Editing a nanobody against a putative antitoxin

The target is a putative toxin-antitoxin system antitoxin component (TIGR02293 family) from Gammaproteobacteria.

Target sequence: MATKYSIEPDAKLASLAKDMFHGDDEGARRWLKSPARQFNGESPVEHAQTEQGAREVEALIGRIRHGVLS

Starting nanobody, numbered sequentially along the chain: QVQLQESGGGLVQAGGSLRLSCAASGGTSSTYPMGWFRQAPGKEREFVAASSWSGLVSYYADSVRGRFTISRDNAKNTVYLEMNSLKPEDTAVYYCAATDTDLRLPIFLGAFLFWGQGTQVTVSS

Predicted starting complex, target first:
Amino acid sequence: MATKYSIEPDAKLASLAKDMFHGDDEGARRWLKSPARQFNGESPVEHAQTEQGAREVEALIGRIRHGVLS
Amino acid sequence: QVQLQESGGGLVQAGGSLRLSCAASGGTSSTYPMGWFRQAPGKEREFVAASSWSGLVSYYADSVRGRFTISRDNAKNTVYLEMNSLKPEDTAVYYCAATDTDLRLPIFLGAFLFWGQGTQVTVSS
Repeated sequence: MATKYSIEPDAKLASLAKDMFHGDDEGARRWLKSPARQFNGESPVEHAQTEQGAREVEALIGRIRHGVLS
Repeated sequence: QVQLQESGGGLVQAGGSLRLSCAASGGTSSTYPMGWFRQAPGKEREFVAASSWSGLVSYYADSVRGRFTISRDNAKNTVYLEMNSLKPEDTAVYYCAATDTDLRLPIFLGAFLFWGQGTQVTVSS
């Protein structure tokens, strides 16, 4: 069997994403696990595995929550 | 040298819950990935759960997904394993482990550099 593990967002990351989705926890968790072009095909949760990737995911969430387009 | 101290093990009935703790001390950084492995008598040590460097990502063996939750308090250099819906097959010595590099799947025993002495969890029928 190739895969015997699951990867999950921690409560802090889940809460940040839930805020971005205006309380829609299920939609937020789905977004966290979906491939994203911003992360070269990695999902946000996959990208957040490293210290630097985690900072990038948090920064993206911050930009979206505040409506900043650059 | 990093030292890891587990606590919270014990005897519990099937369906019950336990919370394990692992405090890290003696290292130069308090943010390294930490996790849990377990070993039942006559079996190889197997991965249970881990928390990433930042604490934003958690990893779970499929056998415990949905029942166990790992969490982290970076201010205390402590990782916790909340074990719910325990089954007799969860009976094992649980070891805390830590490493000094970022984790990515797949998670191997050899990725972890520092180990605790283990705490016994026994789940009765």

All structures and outcomes here come from computation, and none has been measured experimentally.

1. The binder's Leu56, in CDR2, shares a backbone hydrogen bond with target Asp10 and nestles among target Lys12, Leu13, Ala54 and Glu58. Its CDR3 residue Arg104 forms a salt bridge with target Glu42. Is Leu56Val with Arg104Pro an upgrade? Result: No, it is a large predicted downgrade, and the starting design remains the parent sequence. No reliable binding pose emerges. Shorter packing reach, lost charge or proline's backbone constraint could each be responsible.

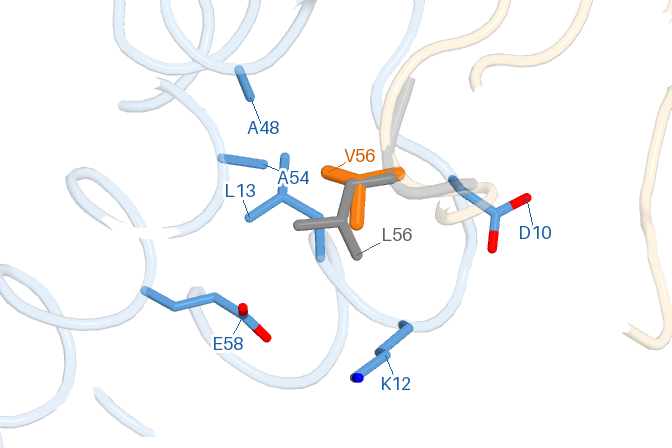
Leu56Val laid onto the earlier pose, with the old side chain gray, the new one orange, and target residues including Leu13, Ala54 and Glu58 blue. In every panel, a dashed line is a polar contact in that particular model; the text goes by what most predictions agree on, which may be fewer bonds.

2. Arg104Leu replaces the partner of target Glu42, and Ile107Phe changes a CDR3 residue that rests on target Tyr5 and hydrogen-bonds to it through the backbone. Does this variant hold on as well as before? Result: No, its predicted hold is far weaker, so it is dropped. It cannot be placed with confidence, perhaps because leucine offers no salt bridge or phenylalanine crowds its neighbours.

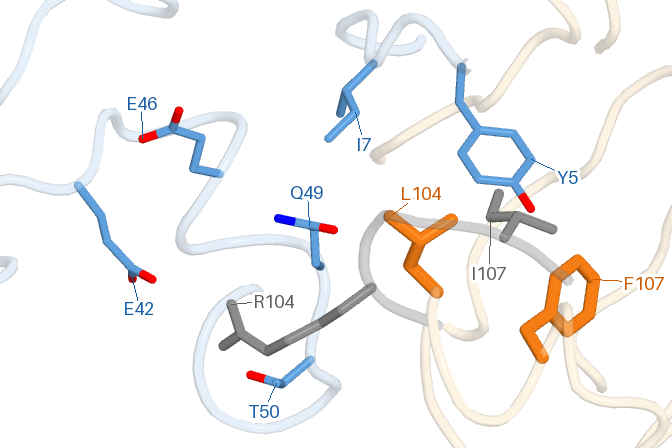
Arg104Leu and Ile107Phe, with target Tyr5, Glu42 and Gln49.

3. In the binder's CDR2, Gly55 grazes target Asp10, while Ser58 pairs backbones with target Glu8. Do Gly55Leu and Ser58Thr reduce the hold? Result: Yes, the predicted hold is reduced, and neither is kept. Thr58 retains the pairing and adds contacts with target Glu8 and Asp10, while Leu55 stays peripheral. The contacts do not explain the loss.

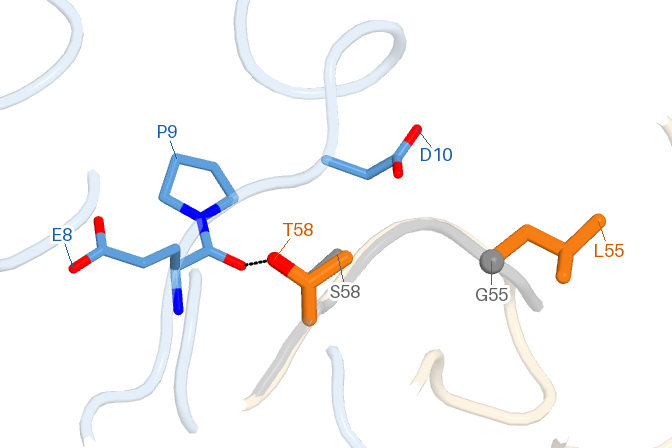
Ser58Thr and Gly55Leu beside target Glu8, Pro9 and Asp10.

4. In CDR3, binder Asp102 touches target Thr50 and hydrogen-bonds to the backbone of target Glu51, while binder Leu105 lies against target Tyr5. How does Asp102Ser with Leu105Val compare with the parent sequence? Result: Predicted affinity matches closely, and the parent sequence stays. Both smaller residues keep their packing partners, and binder Tyr59 gains contact with target Tyr5. The lost hydrogen bond seems dispensable or compensated.

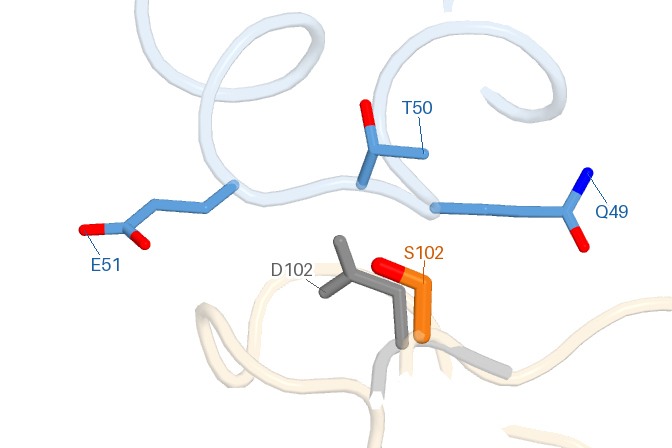
Asp102Ser near target Gln49, Thr50 and Glu51.

5. Leu56Gln changes the residue seated against target Leu13 and Ala54, and Asp102His the one beside target Thr50 and Glu51. Is the pair an upgrade? Result: No, it is a steep predicted downgrade and is discarded. No dependable complex is modelled. A polar amide may suit the leucine's greasy seat poorly, though histidine could contribute.

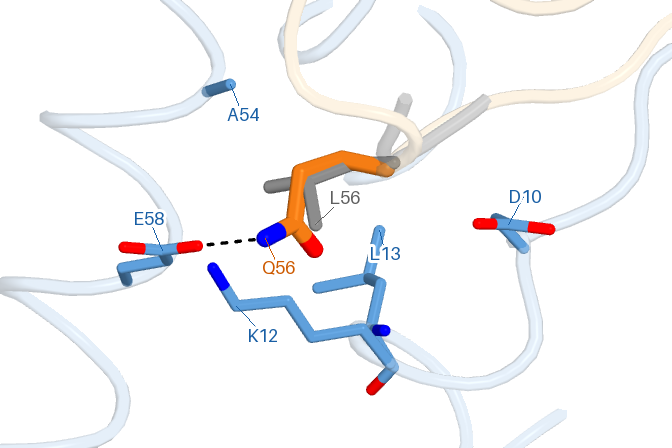
Leu56Gln among target Lys12, Leu13, Ala54 and Glu58.

6. Binder Val57, in CDR2, contacts target Ile7, Val45, Ala48 and Gln49, and binder Leu103, in CDR3, brushes that same glutamine. With Val57Ile and Leu103Ile, does the binder hold on as well? Result: Yes, and even better by prediction, making this the parent sequence. Ile57 retains those partners except target Ile7, and Ile103 remains marginal. An extra methyl at 57 may fit the largely nonpolar helix face more snugly, but neither edit is isolated.

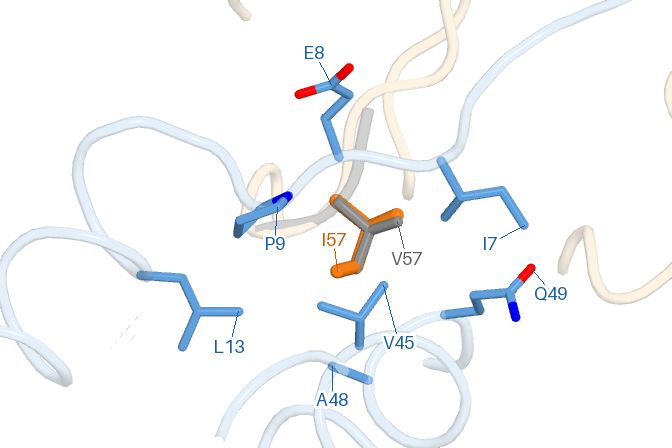
Val57Ile with target Ile7, Val45, Ala48 and Gln49.

7. The binder's Ser54, in CDR2, lightly touches target Ala48 and Ala54, and its Ile103 skims target Gln49. Do Ser54Gly and Ile103Thr weaken the hold? Result: No, the predicted hold becomes firmer, and both carry forward. Gly54 has no lasting contact, and Thr103 only grazes target Gln49 and Thr50. Binder Ser58 gains a hydrogen bond to target Asp10, and binder Asp102 packs against target Glu51, suggesting that the loops settle better.

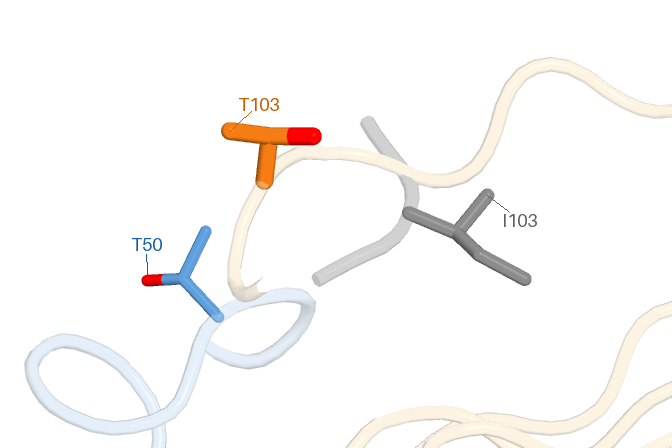
Ile103Thr near target Thr50, with the old binder laid onto the new pose.

8. Binder Leu56 now contacts target Leu13, Ala48, Ala54 and Glu58, while binder Ser58 bonds to target Glu8 and Asp10. How does Leu56Gly with Ser58Gly compare in affinity? Result: It is predicted to fall far short of the parent sequence and is rejected. No convincing pose is found. Removing both side chains probably sacrifices packing and loosens the segment that pairs with the target's strand.

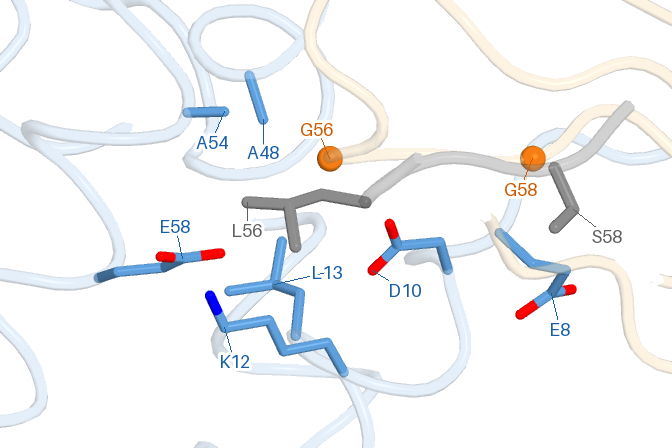
Leu56Gly and Ser58Gly with target Glu8, Asp10, Leu13 and Ala54.

9. Leu56Lys alters the contact with target Leu13 and its neighbours, and Phe108Met replaces a CDR3 ring lying on target Met1. Is this an upgrade? Result: No, it is a large predicted downgrade, so the parent sequence stands. Lys56 makes a salt bridge with target Glu58 but leaves target Leu13 and Ala48, and Met108 finds no steady partner. The new charge pair apparently cannot repay the lost contacts.

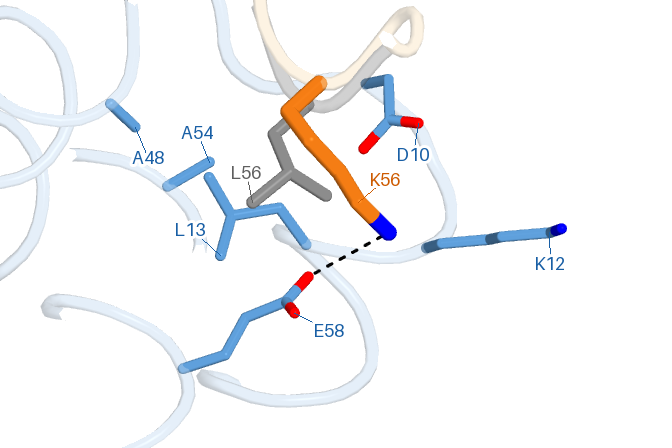
Leu56Lys with target Leu13, Ala48, Ala54 and Glu58.

10. Binder Trp53, in CDR2, leans on target Glu51, and binder Phe108 on target Met1. Does the Trp53Asn and Phe108Leu variant hold on as well as before? Result: Yes, about as well in the prediction, though it is not adopted. Asn53 still meets target Glu51, while Leu108 hardly reaches target Met1. Neither aromatic ring appears essential, which points to Leu56Lys as the likelier problem in round 9.

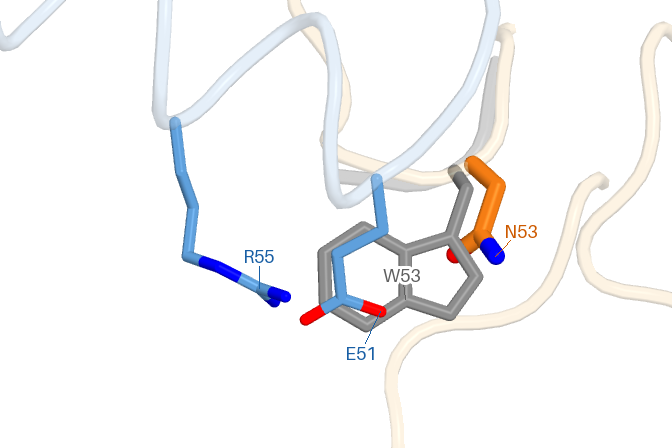
Trp53Asn beside target Glu51 and Arg55.

11. Binder Trp53 touches target Glu51, binder Gly55 grazes target Asp10, and Gly110 in CDR3 has no regular partner. Do Trp53Arg, Gly55Gln and Gly110Ser reduce the hold? Result: No, the predicted hold is firmer, and all three enter the parent sequence. Their own contacts change little, but the backbone of binder Gly54 now bonds to target Arg55, and binder Ile57 reaches target Ile7 and Glu8. Arginine may complement the nearby glutamate, or CDR2 may sit better overall.

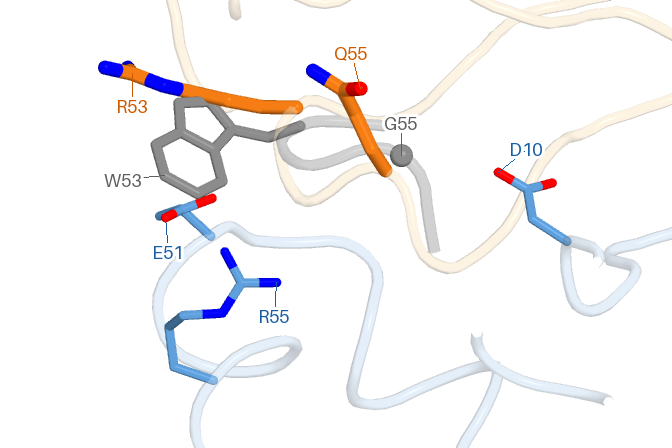
Trp53Arg and Gly55Gln with target Asp10, Glu51 and Arg55.

12. Binder Leu56 sits against target Leu13 and Ala54, while Tyr59, also in CDR2, spans target Ile7 and Gln49, hydrogen-bonding to the latter. How does Leu56Phe with Tyr59His compare with the parent sequence? Result: Its predicted affinity falls far short, and it is set aside. The binding pose is uncertain. Phenylalanine may be too bulky, or histidine too short to replace tyrosine.

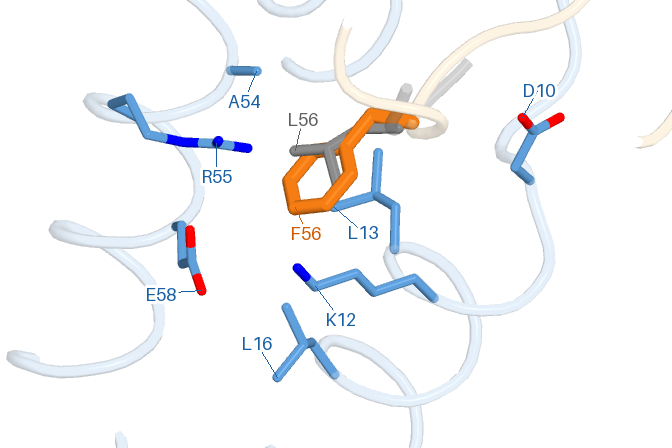
Leu56Phe among target Leu13, Leu16, Ala54 and Glu58.

13. Binder Gln55 skims target Asp10, and binder Arg104 pairs with target Glu42 while lying along target Gln49 and Thr50. Is Gln55Arg with Arg104Tyr an upgrade? Result: No, it is a severe predicted downgrade and is not kept. The binder's new Arg55 stays marginal, Tyr104 makes no stable contact, and several CDR2 contacts disappear. Losing the charge and reach of Arg104 is a plausible cause.

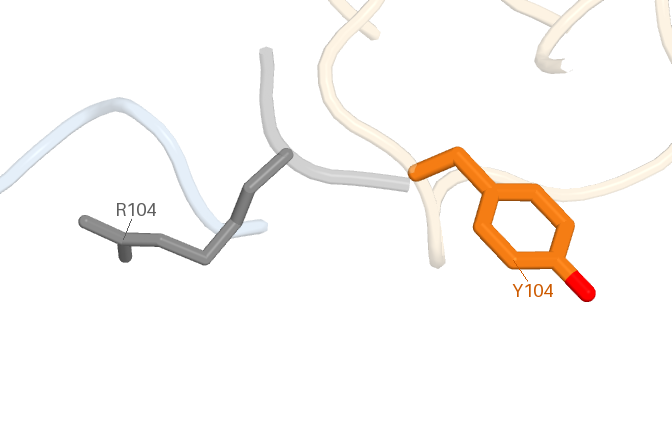
Arg104Tyr, with the old binder laid onto the new pose and no target residue close enough to draw.

14. Binder Gly54 bonds to target Arg55, binder Leu56 adjoins target Leu13, and binder Asp102 meets target Thr50 and Glu51. With Gly54Asn, Leu56Arg and Asp102Asn, does the binder hold on as well? Result: No, it is predicted to hold far less well, and the edits are dropped. Asn54 bonds to the backbone of target Ala48 and Gln49, while Asn102 disengages. Arg56 forms salt bridges with target Asp10 and Glu58 but loses the leucine's packing and approaches the like-charged target Lys12. These costs may outweigh the new polar contacts.

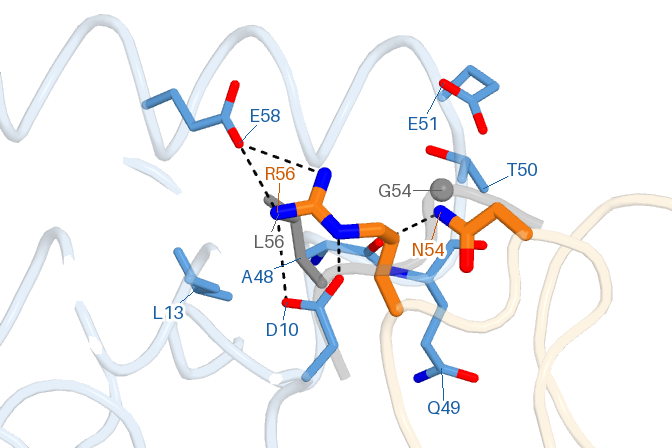
Leu56Arg and Gly54Asn with target Asp10, Ala48, Gln49 and Glu58.

15. In CDR2, Ser52 brushes target Ala48 and Gln49, Ile57 links the target's helix to its strand at Ile7 and Glu8, and Ser58 bonds to target Glu8 and Asp10. Do Ser52Asp, Ile57Val and Ser58Thr loosen the hold? Result: Yes, the predicted hold is reduced, leaving the parent sequence unchanged. Asp52 remains peripheral, Val57 loses the strand contacts, and Thr58 trades hydrogen bonds with target Asp10 for packing. Together with rounds 3 and 6, this suggests a preference for Ile57 and Ser58.

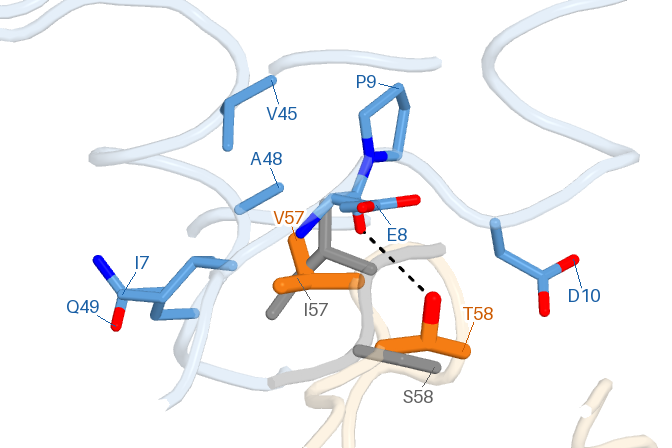
Ile57Val and Ser58Thr with target Ile7, Glu8, Asp10 and Val45.

16. Binder Leu56 contacts target Lys12, Leu13, Ala54 and Glu58, while binder Leu105 touches target Tyr5 and bonds through its backbone to target Gln49. How does Leu56Ile with Leu105Phe compare in affinity? Result: It is predicted to fall far below the parent sequence and is discarded. Ile56 keeps most contacts, but Phe105 scarcely engages either partner, and binder Asp102 stops packing against target Thr50. The ring may displace CDR3, although altered branching at 56 could also matter.

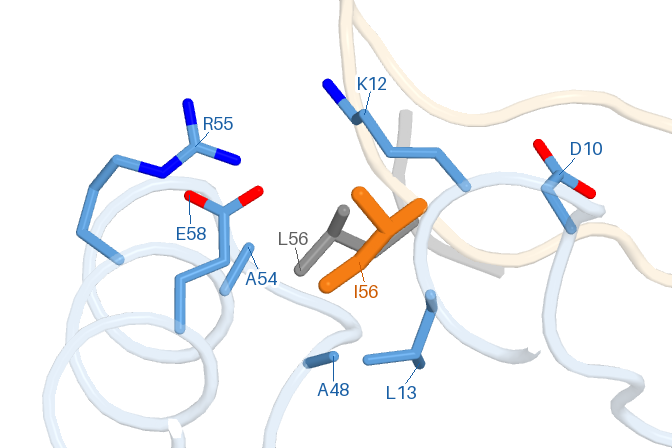
Leu56Ile with target Lys12, Leu13, Ala48 and Ala54.

17. The backbone of binder Gly54 bonds to target Arg55, and binder Tyr59 engages target Ile7 and Gln49. Is Gly54Ala with Tyr59Arg an upgrade? Result: No, it is a major predicted downgrade, and neither is retained. Ala54 loses the backbone bond, and Arg59 keeps only target Ile7. Either glycine's flexibility or tyrosine's ring and hydroxyl may be missed.

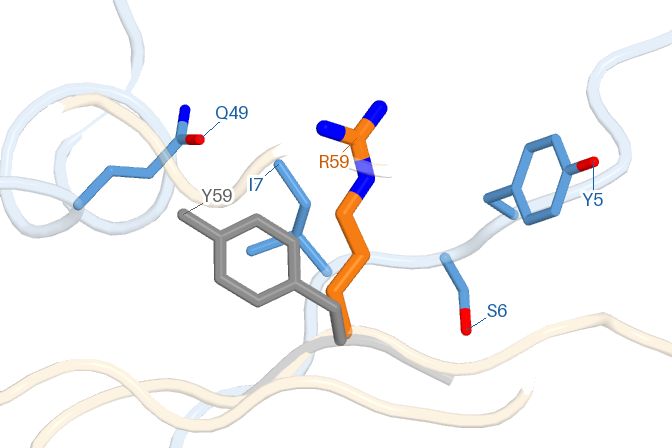
Tyr59Arg with target Tyr5, Ile7 and Gln49.

18. Tyr59Arg again replaces the partner of target Ile7 and Gln49, now with Asp102Glu beside target Thr50 and Glu51. Does this variant hold on as well as before? Result: No, its predicted hold is much weaker, and it is rejected. Arg59 again loses target Gln49, while Glu102 gives up the aspartate's contacts and puts its charge near target Glu51. The repeated loss implicates Tyr59Arg without isolating it.

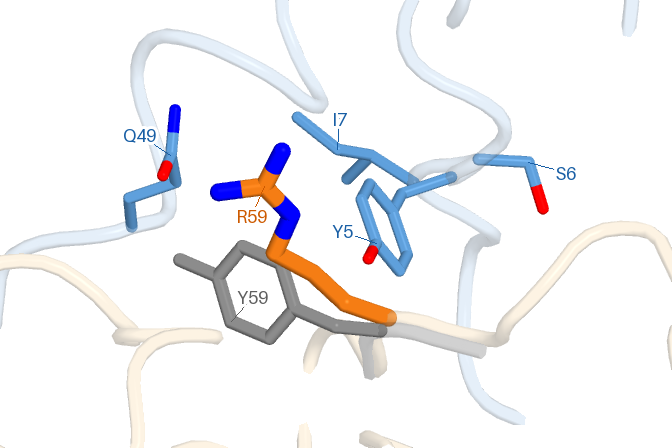
Tyr59Arg beside target Ser6, Ile7 and Gln49.

19. Binder Leu56 touches target Lys12, Leu13, Ala54 and Glu58, binder Ser58 bonds to target Glu8 and Asp10, and binder Ile107 rests on target Thr3 and Tyr5. Do Leu56Val, Ser58Arg and Ile107Val reduce the hold? Result: Yes, the predicted hold is reduced, and the parent sequence stays. Arg58 gains a salt bridge with target Asp10, but the valines no longer reach target Lys12, Glu58 or Thr3. Added charge pairing seems insufficient to offset thinner packing.

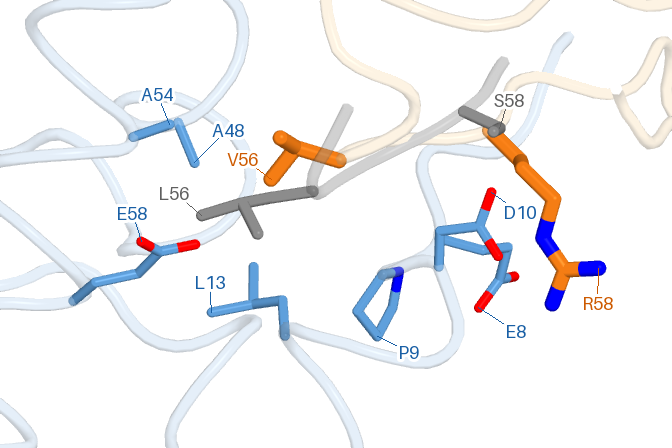
Leu56Val and Ser58Arg with target Glu8, Asp10, Leu13 and Ala54.

The best design comes from round 11 and differs from the start by Trp53Arg, Ser54Gly, Gly55Gln, Val57Ile, Leu103Thr and Gly110Ser. It is predicted to bind far better than the starting nanobody, with a confidently modelled interface.

Final sequence: QVQLQESGGGLVQAGGSLRLSCAASGGTSSTYPMGWFRQAPGKEREFVAASSRGQLISYYADSVRGRFTISRDNAKNTVYLEMNSLKPEDTAVYYCAATDTDTRLPIFLSAFLFWGQGTQVTVSS

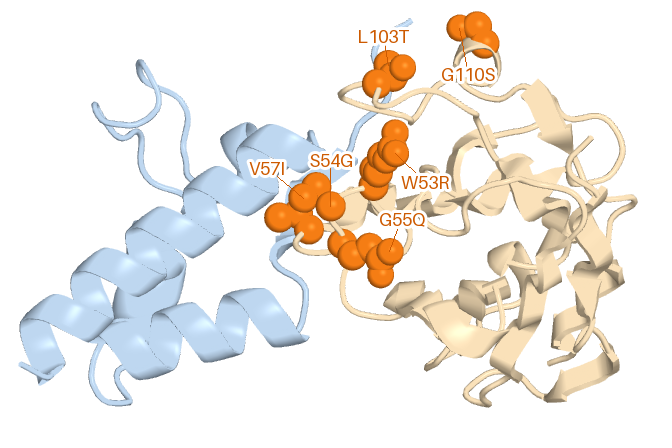
The final complex, with the target pale blue, the binder pale orange and side chains that differ from the start as orange spheres.

The predictions favor a binder whose residues 56, 58, 60 and 62 pair backbones with target Asp10, Glu8, Ser6 and Lys4, respectively. Along that stretch, they favor leucine at 56 against target Leu13 and Ala54, isoleucine at 57 between strand and helix, a small hydrogen-bonding serine at 58, and tyrosine at 59 reaching target Gln49. In CDR3, they favor arginine at 104 opposite target Glu42 and aliphatic side chains at 105 and 107 against target Tyr5. Binder positions 53 and 108 look more tolerant, and glycine appears to suit 54.

The predictions discourage trading nonpolar packing for salt bridges, putting arginine at 59, or placing aromatic rings at 104, 105 or 107. Every variant that replaces binder Leu56 fares worse. Because each round combines edits, these preferences for individual positions remain inferences.